Mutating a Nanobody Against the Plasmid Stabilization Protein from Devosia

The target is a plasmid stabilization protein from Devosia, and the site considered here lies on its helices. It poses a mixed chemical problem. Leu10, Leu16, Trp19, Leu20, Ala23, Ala24 and Ile27 of the target offer greasy surface, which favors apolar and aromatic partners. Among them stand charged groups of both signs: Arg12 and Arg15 are positive, while Asp14, Asp17, Asp31, Asp35 and Asp38 are negative. A binder must cover the greasy patches without burying a charge unpaired or setting like charges against each other.

Target sequence: MPLKIKRLPLARADRLDIWLHIAADNISAADRLTDRLDEIVHRLSEFPEAGPSRPELGAGIRLYPVDNFLIFYRVAGDAIEIVRILHAARDITPDLLSD

The binder is a nanobody, a single antibody domain that reaches its target mainly through three loops, CDR1, CDR2 and CDR3. Its residues are numbered sequentially along the chain.

Starting nanobody: QVQLVESGGGLVQAGDSLRLSCAASGRTSSVYAMGWFRQALGKEREFVAVINWTGGSTYYTDSVKGRFTISRDNAKNTVYLQMNSLKPEDTAVYYCARIDSGRTGRGGYDDEYVYWGQGTQVTVSS

Predicted starting complex, target first:
């Protein structure tokens, strides 16, 4: 049974920033990327161990790549929590993933 | 319940400016984005502008770029639309709308918006 999907506030802001940035250039490309992000989040709710563990970034943190972006998530009870969605070229530190 | 109330509409001349305001009441902790749409008589409602509530990023439809500016005041739970260099084709009912935290959000599409205001009429005479 899939876990519930909980998008934390910064992850919601990240997803919208990604859409807005790409849509300024190509709205169809923005839609395709956000559709793909949503599909992957759904799959992670079914298979939460799919992304490699990154405990140095925080307890329970896993990541999963989608195009040039990384989905950062963890399992919390009966939910998968989407913590951040960040460009893969960024320097990722624990403070970027803290609530 | 969340309510959105637009104000600032009116009748102006081509080339004038107007500033619309949209005050939100009710629960505000779940705001994801706020946007403006407009509907001219006999036409479908169209996207105008959206602002990411947390990050402040903005996006505009092409016909208003450089003329309209969306902004927000998080402390007042208010979004604004500054409309400069108004043209007769900007005549429409302008609606404020809000994407809530339960959505995954494509800010340019009206079916992503959960709450809508009643609208305010903007009429630009030539």
């Amino acid at each position: 049974m899939p876990l519930k999907i909980k998008r934390l506030p910064l992850a919601r802001a990240d997803r919208l920033d990604i859409w807005l940035h790409i849509a300024a250039d190509n709205i169809s490309a923005a839609d395709r990327l956000t559709d793909r992000l949503d599909e992957i989040v759904h799959r992670l709710s079914e298979f939460p161990e799919a992304g490699p563990s990154r405990p140095e970034l925080g307890a329970g943190i896993r990541l999963y790549p989608v195009d040039n972006f990384l989905i950062f998530y963890r399992v919390a009870g009966d939910a998968i929590e989407i913590v951040r969605i960040l460009h893969a070229a960024r320097d990722i530190t624990p403070d970027l993933l803290s609530d | 319940q969340v309510q959105l109330v637009e104000s600032g509409g009116g009748l102006v001349q081509a080339g004038d400016s107007l500033r619309l305001s949209c005050a939100a009441s009710g629960r505000t902790s779940s705001v994801y984005a706020m946007g403006w749409f407009r509907q001219a008589l006999g036409k479908e409602r169209e996207f105008v502008a959206v602002i990411n509530w947390t990050g402040g990023s903005t996006y505009y439809t092409d016909s208003v770029k450089g003329r309209f500016t969306i902004s927000r005041d998080n402390a007042k739970n208010t979004v604004y639309l500054q409309m400069n260099s108004l043209k007769p084709e900007d005549t429409a009912v302008y609606y404020c709308a809000r994407i809530d935290s339960g959505r995954t959000g494509r800010g340019g599409y009206d079916d992503e918006y959960v709450y809508w205001g009643q609208g305010t009429q903007v009429t630009v005479s030539s």

Structures and binding outcomes alike were computed with a structure prediction model, not measured, so whether any of these designs really binds is unknown. Each mutant below was compared with the template, meaning the best design reached by that point.

The first mutation was Tyr32 to Lys, in CDR1. The mutant was predicted to bind more weakly than the template, which was kept. In the template, Tyr32 lay against the target's Arg12. For Lys32 the model settled on no reliable placement. A likely reason is charge: lysine brings a positive group toward an arginine that is already positive, where the uncharged tyrosine ring had been tolerated.

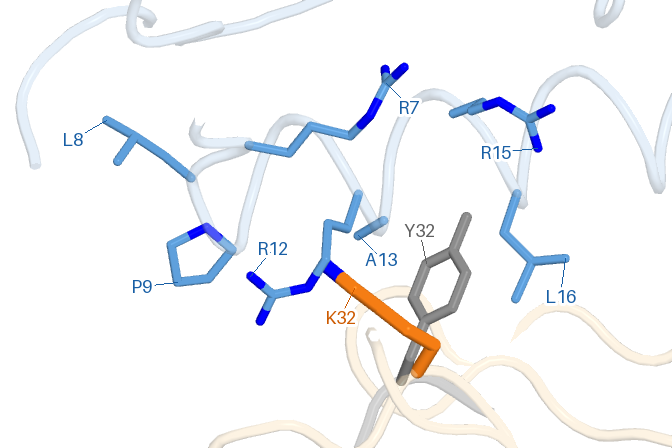
Tyr32 to Lys, with the old side chain in gray, the new one in orange and the target's Arg7, Leu8, Pro9, Arg12, Ala13, Arg15 and Leu16 in blue. These views use one predicted model apiece and draw its polar contacts as dashes; the description keeps to bonds found in a majority of the models.

The binder was next changed by Ala33 to Gln, also in CDR1. What followed for predicted binding was impairment, and the template stayed as it was. Ala33 had made only marginal contact with the target's Leu16, and the glutamine mutant gave no dependable interface. Glutamine is both larger and more polar than alanine, so it probably suited a position facing a leucine less well.

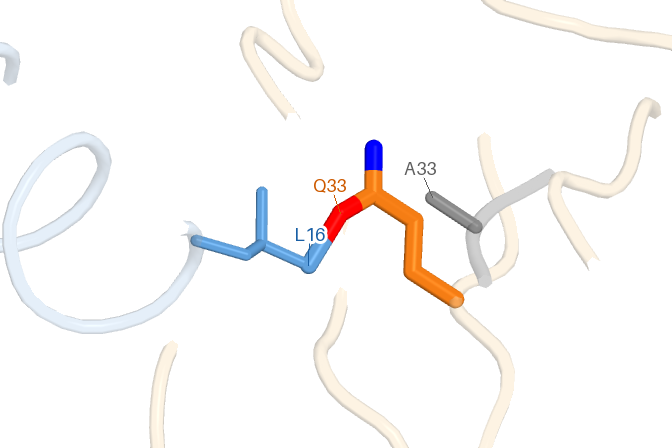
Ala33 to Gln, shown beside the target's Leu16.

The third mutation was Asn52 to Arg, in CDR2. It seems from the prediction that this mutant binds the target less strongly than the template, which was retained. Asn52 had been busy: its side chain hydrogen-bonded to the backbone of the target's Ala13 and to Asp17, and it also rested on Leu16. None of these contacts could be confirmed for Arg52. A positive charge near Asp17 might have been expected to help, so the greater bulk of arginine is the likelier difficulty.

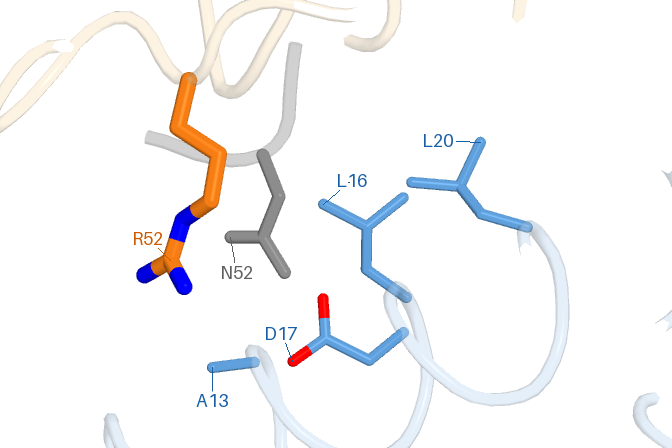
Asn52 to Arg, shown with the target's Ala13, Leu16, Asp17 and Leu20.

Gly107 to Ile came next, in CDR3. For this mutant, predicted affinity for the target fell relative to the template, and the mutation was not kept. Gly107 had only grazed the target's Leu16 and Trp19. Isoleucine is apolar, as those neighbors are, yet the model could not place it with confidence. Glycine has no side chain at all, so the added bulk may have been more than this close-lying part of the loop could accept.

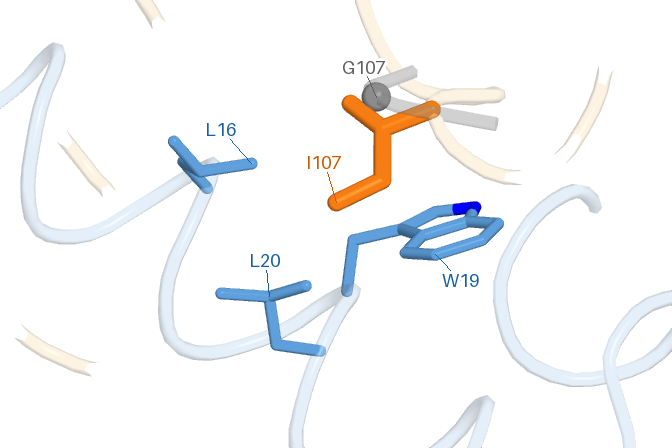
Gly107 to Ile, shown with the target's Leu16, Trp19 and Leu20.

The next mutation returned to CDR2 with Asn52 to Tyr. The mutant was predicted to bind more weakly than the template, and Asn52 remained in place. The hydrogen bonds to Ala13 and Asp17 of the target, and the contact with Leu16, were again replaced by an interface the model could not resolve. Tyrosine is uncharged and can hydrogen-bond, but like arginine it is much larger than asparagine, which again makes size the plausible obstacle.

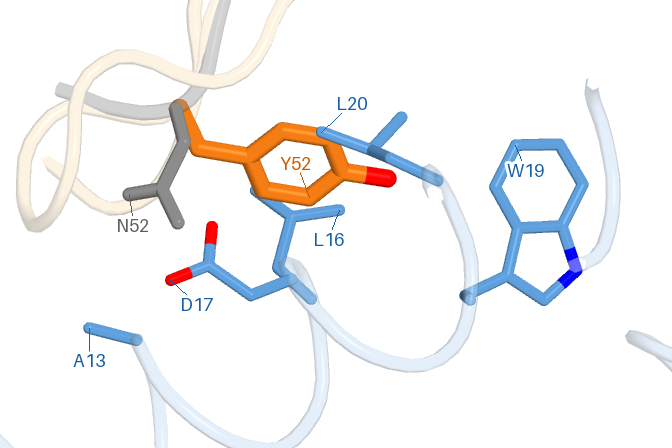
Asn52 to Tyr, laid onto the template's pose with the target's Ala13, Leu16, Asp17, Trp19 and Leu20.

The binder was then changed at two CDR3 positions together, Arg103 to Pro and Arg106 to Ile. What followed for predicted binding was impairment, and neither mutation was carried forward. Arg103 had no lasting contact with the target. Arg106 lay on the target's Trp19 and formed a salt bridge with Asp35, a pairing isoleucine cannot make. Proline, for its part, can restrict a loop's shape. Because the two changes came together and no reliable pose emerged, the loss cannot be assigned to either.

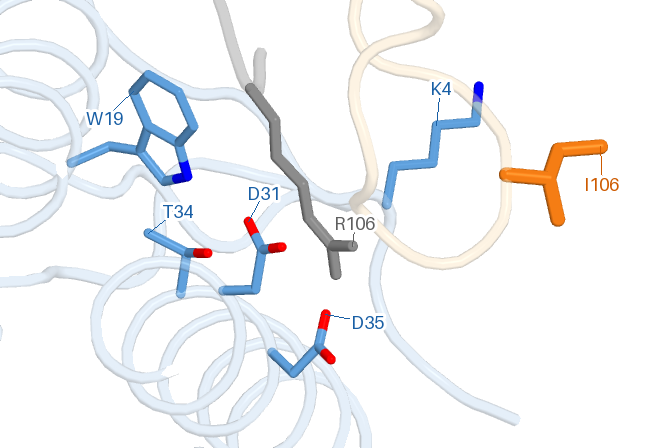
Arg106 to Ile, laid onto the template's pose with the target's Lys4, Trp19, Asp31, Thr34 and Asp35.

Val50 to Tyr followed, in CDR2. It seems from the prediction that this mutant binds less strongly than the template, which was left unchanged. Val50 had touched the target's Leu20 only lightly. A tyrosine ring could in principle cover more of a greasy surface, but the model found no convincing arrangement for it. The inference is that there was little spare room here for a larger side chain.

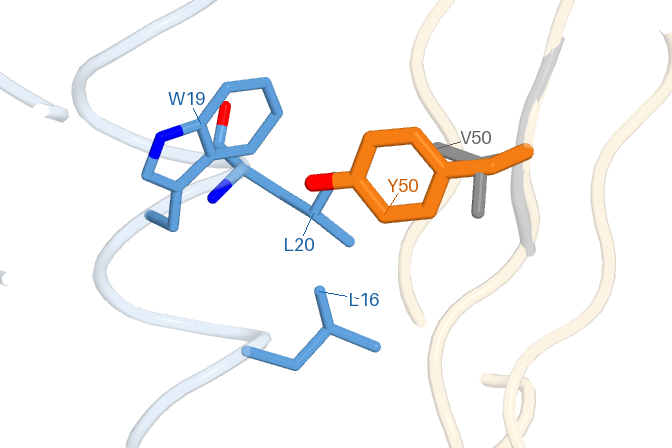
Val50 to Tyr, laid onto the template's pose with the target's Leu16, Trp19 and Leu20.

The next mutant paired Asn52 to Phe, in CDR2, with Gly108 to Phe, in CDR3. Its predicted affinity fell relative to the template, and both mutations were dropped. Phenylalanine at position 52 cannot make the side-chain hydrogen bonds that Asn52 had made to the target's Ala13 backbone and Asp17. Gly108 had only brushed Trp19. With two bulky rings introduced at once and no trustworthy pose, this mutant does not show how much each contributed.

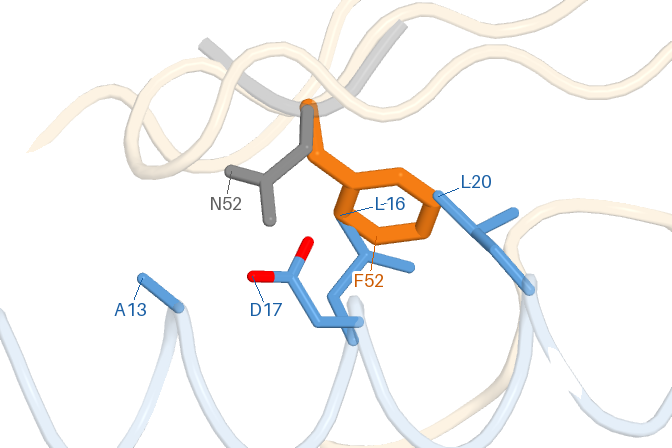
Asn52 to Phe, laid onto the template's pose with the target's Ala13, Leu16, Asp17 and Leu20.

Two CDR3 mutations were then combined, Arg106 to Tyr and Tyr109 to Gly. The mutant was predicted to bind more weakly than the template, and neither change was kept. Arg106 had its salt bridge with the target's Asp35 and its contact with Trp19. Tyr109 lay across Trp19, Ile27 and Asp31, and hydrogen-bonded to Asp31. Glycine has no side chain with which to replace any of that, a plausible source of loss, but the pairing leaves the share of each mutation open.

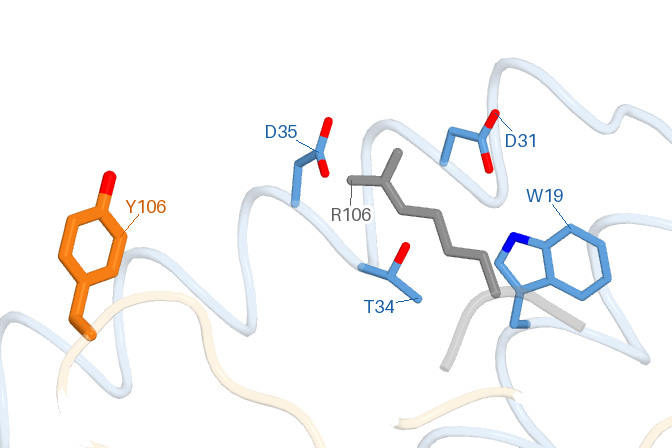
Arg106 to Tyr, laid onto the template's pose with the target's Trp19, Asp31, Thr34 and Asp35.

The binder was next changed by Ser101 to Phe, in CDR3. What followed for predicted binding was no net effect, and the template was kept. Ser101 rested against the target's Arg12, and so did Phe101. The partner was therefore the same before and after, which fits the level result. A larger side chain is of little use if it finds nothing new to touch.

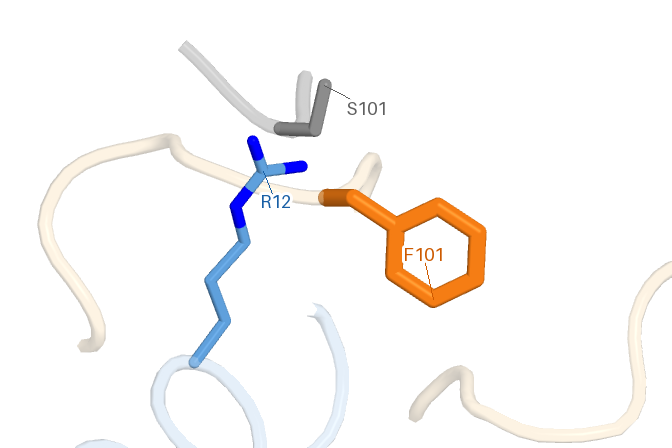
Ser101 to Phe, shown with the target's Arg12.

Thr104 to Arg came next, also in CDR3. It seems from the prediction that this mutant binds the target more strongly than the template, so it became the new template. The backbone hydrogen bond from position 104 to the target's Arg15 was preserved. The arginine side chain added salt bridges with Asp35 and Asp38. It also sits near the positively charged Arg15, an unfavorable neighbor, but pairing with two acidic residues presumably outweighed that cost.

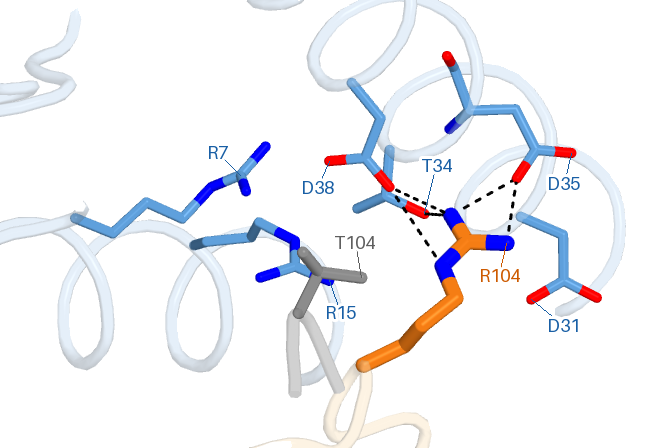
Thr104 to Arg, shown with the target's Arg7, Arg15, Asp31, Thr34, Asp35 and Asp38.

Asn52 to Phe was then made alone, on the template carrying Arg104. Predicted affinity fell by a wide margin, and Asn52 was retained. This single mutation shows that phenylalanine at position 52 is harmful by itself in this template, without any change at Gly108. Phenylalanine is bulkier than asparagine and cannot replace its side-chain hydrogen bonds to the target's Ala13 backbone and Asp17. No dependable pose was available to show more.

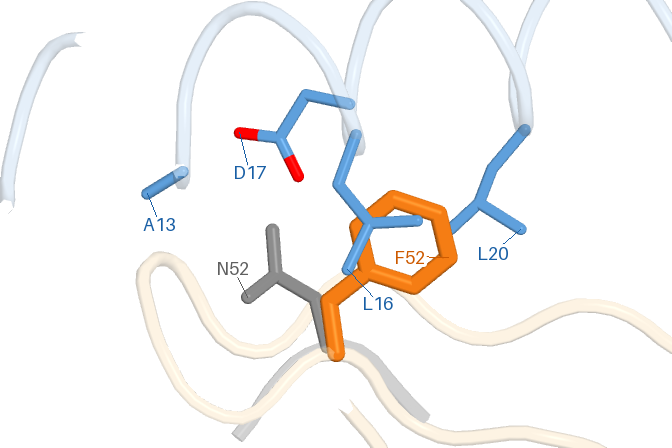
Asn52 to Phe in the template with Arg104, laid onto that template's pose with the target's Ala13, Leu16, Asp17 and Leu20.

Tyr109 to Asp followed, in CDR3. The mutant was predicted to bind much more weakly than the template, which was kept. Tyr109 had covered the target's Trp19 and Ile27 and both touched and hydrogen-bonded to Asp31. Aspartate gives up the aromatic ring and brings a negative charge toward the negative Asp31. Both changes run against the surroundings, and the model found no reliable pose for the mutant.

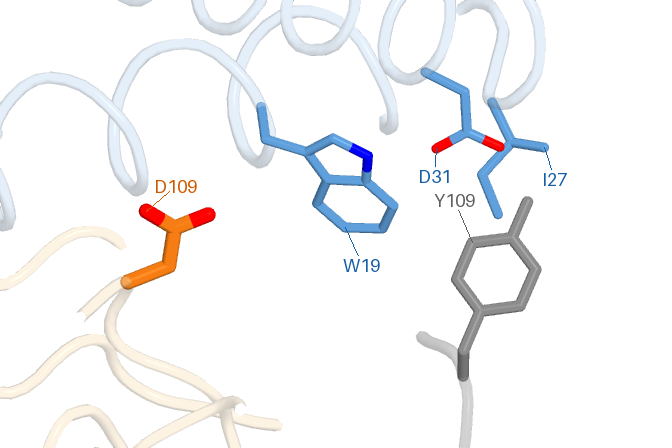
Tyr109 to Asp, laid onto the template's pose with the target's Trp19, Ile27 and Asp31.

The binder was next changed by Tyr59 to Val, in CDR2. What followed for predicted binding was severe impairment, and Tyr59 stayed. Its ring had spread over the target's Trp19, Leu20, Ala23 and Ala24. Valine is apolar too, so greasiness alone was evidently not enough. The smaller side chain probably could not cover the same surface, though the lack of a confident pose prevents a direct comparison.

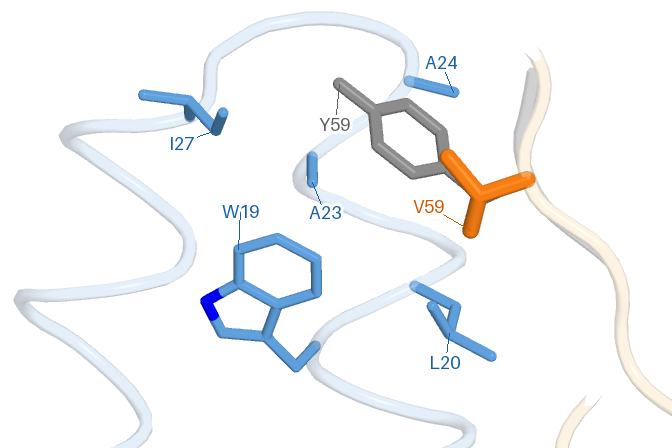
Tyr59 to Val, laid onto the template's pose with the target's Trp19, Leu20, Ala23, Ala24 and Ile27.

The next mutant joined Tyr32 to Leu, in CDR1, with Arg106 to Met, in CDR3. It seems from the prediction that it binds more strongly than the template, and both mutations were carried forward. Tyr32 had touched the target's Arg12 and Leu16 and hydrogen-bonded to the Arg12 backbone. Leu32 kept the two packing contacts but not that bond. Arg106, which in this template contacted only Trp19, gave way to a methionine reaching Trp19, Asp31 and Thr34. The backbone of Ser101 also gained a hydrogen bond to Arg12. Better apolar packing is a reasonable inference, but the two mutations were not separated.

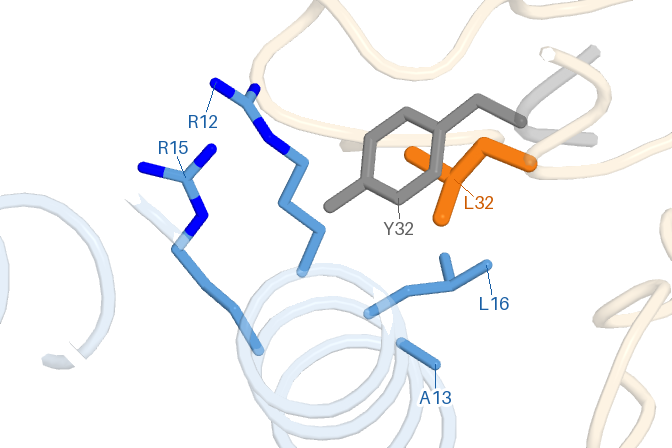
Tyr32 to Leu, shown with the target's Arg12, Ala13, Arg15 and Leu16.

Ser57 to Asp came next, in CDR2. For this mutant, predicted affinity fell far below that of the template, and Ser57 was kept. Ser57 had hydrogen-bonded to the target's Asp17. Aspartate places a second negative charge beside that one, so repulsion is the likely cause, and the model gave no dependable interface.

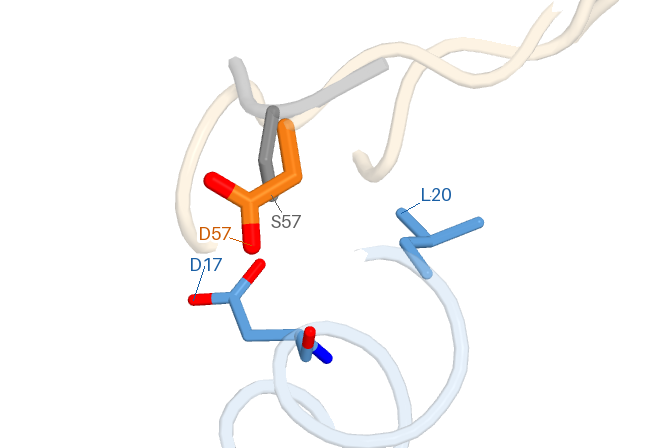
Ser57 to Asp, laid onto the template's pose with the target's Asp17 and Leu20.

The last mutation was Gly55 to Leu, in CDR2. The mutant was predicted to bind much more tightly than the template, and Leu55 was carried forward. Gly55 had made no lasting contact with the target. Leu55 lay against Ala13 and Asp17, so the likely gain is new packing surface at a position that had been contributing none.

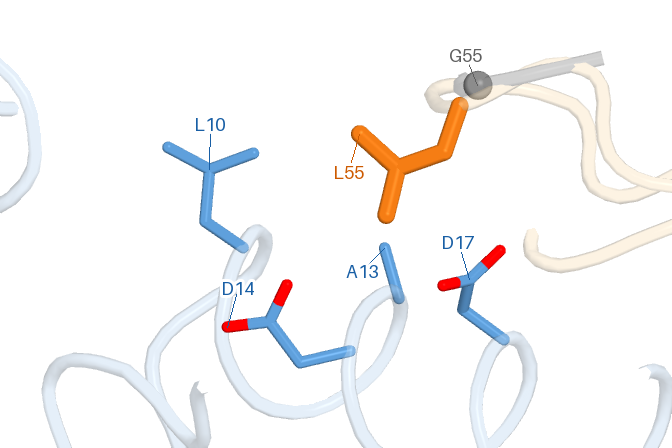
Gly55 to Leu, shown with the target's Leu10, Ala13, Asp14 and Asp17.

This mutant was the best design overall. It carries Leu32, Leu55, Arg104 and Met106, and it was predicted to bind far more strongly than the starting nanobody, with a confidently modelled interface.

Final nanobody: QVQLVESGGGLVQAGDSLRLSCAASGRTSSVLAMGWFRQALGKEREFVAVINWTLGSTYYTDSVKGRFTISRDNAKNTVYLQMNSLKPEDTAVYYCARIDSGRRGMGGYDDEYVYWGQGTQVTVSS

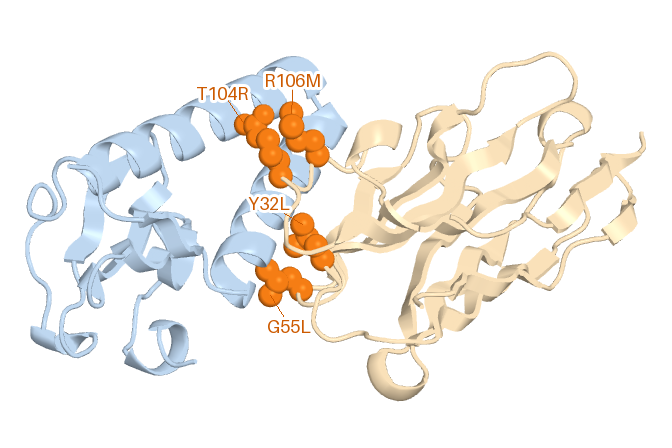
The whole final complex, with the target in pale blue, the binder in pale orange and the side chains that differ from the start as orange spheres.

Taken together, the predictions favor a binder that covers this target's greasy helical surface with well-fitted side chains and meets its acidic residues with positive charge. Tyr59 and Tyr109 appear to carry much of the interface around Trp19. Valine at 59 and aspartate at 109 were both strongly disfavored, so large aromatic side chains are the better choice there. Position 52 favors the compact, polar asparagine, since arginine, tyrosine and phenylalanine all weakened predicted binding. Position 57 favors a small, uncharged, polar serine, and a negative charge beside the target's Asp17 should be avoided.

Position 104 favors arginine, which can pair with Asp35 and Asp38. Position 55 favors leucine over glycine. At position 32, lysine was disfavored near Arg12, while leucine was accepted in a successful pair with Met106. How much each of that pair contributed is unknown, and the less favorable results for isoleucine and tyrosine at 106 also came from paired mutations. Position 101 seems tolerant, as serine and phenylalanine were predicted to perform alike. Finally, larger side chains at positions 33, 50 and 107 were all disfavored, a caution against adding bulk where the binder already lies close to the target. Bulk seems to pay where there is open surface to cover, as at position 55.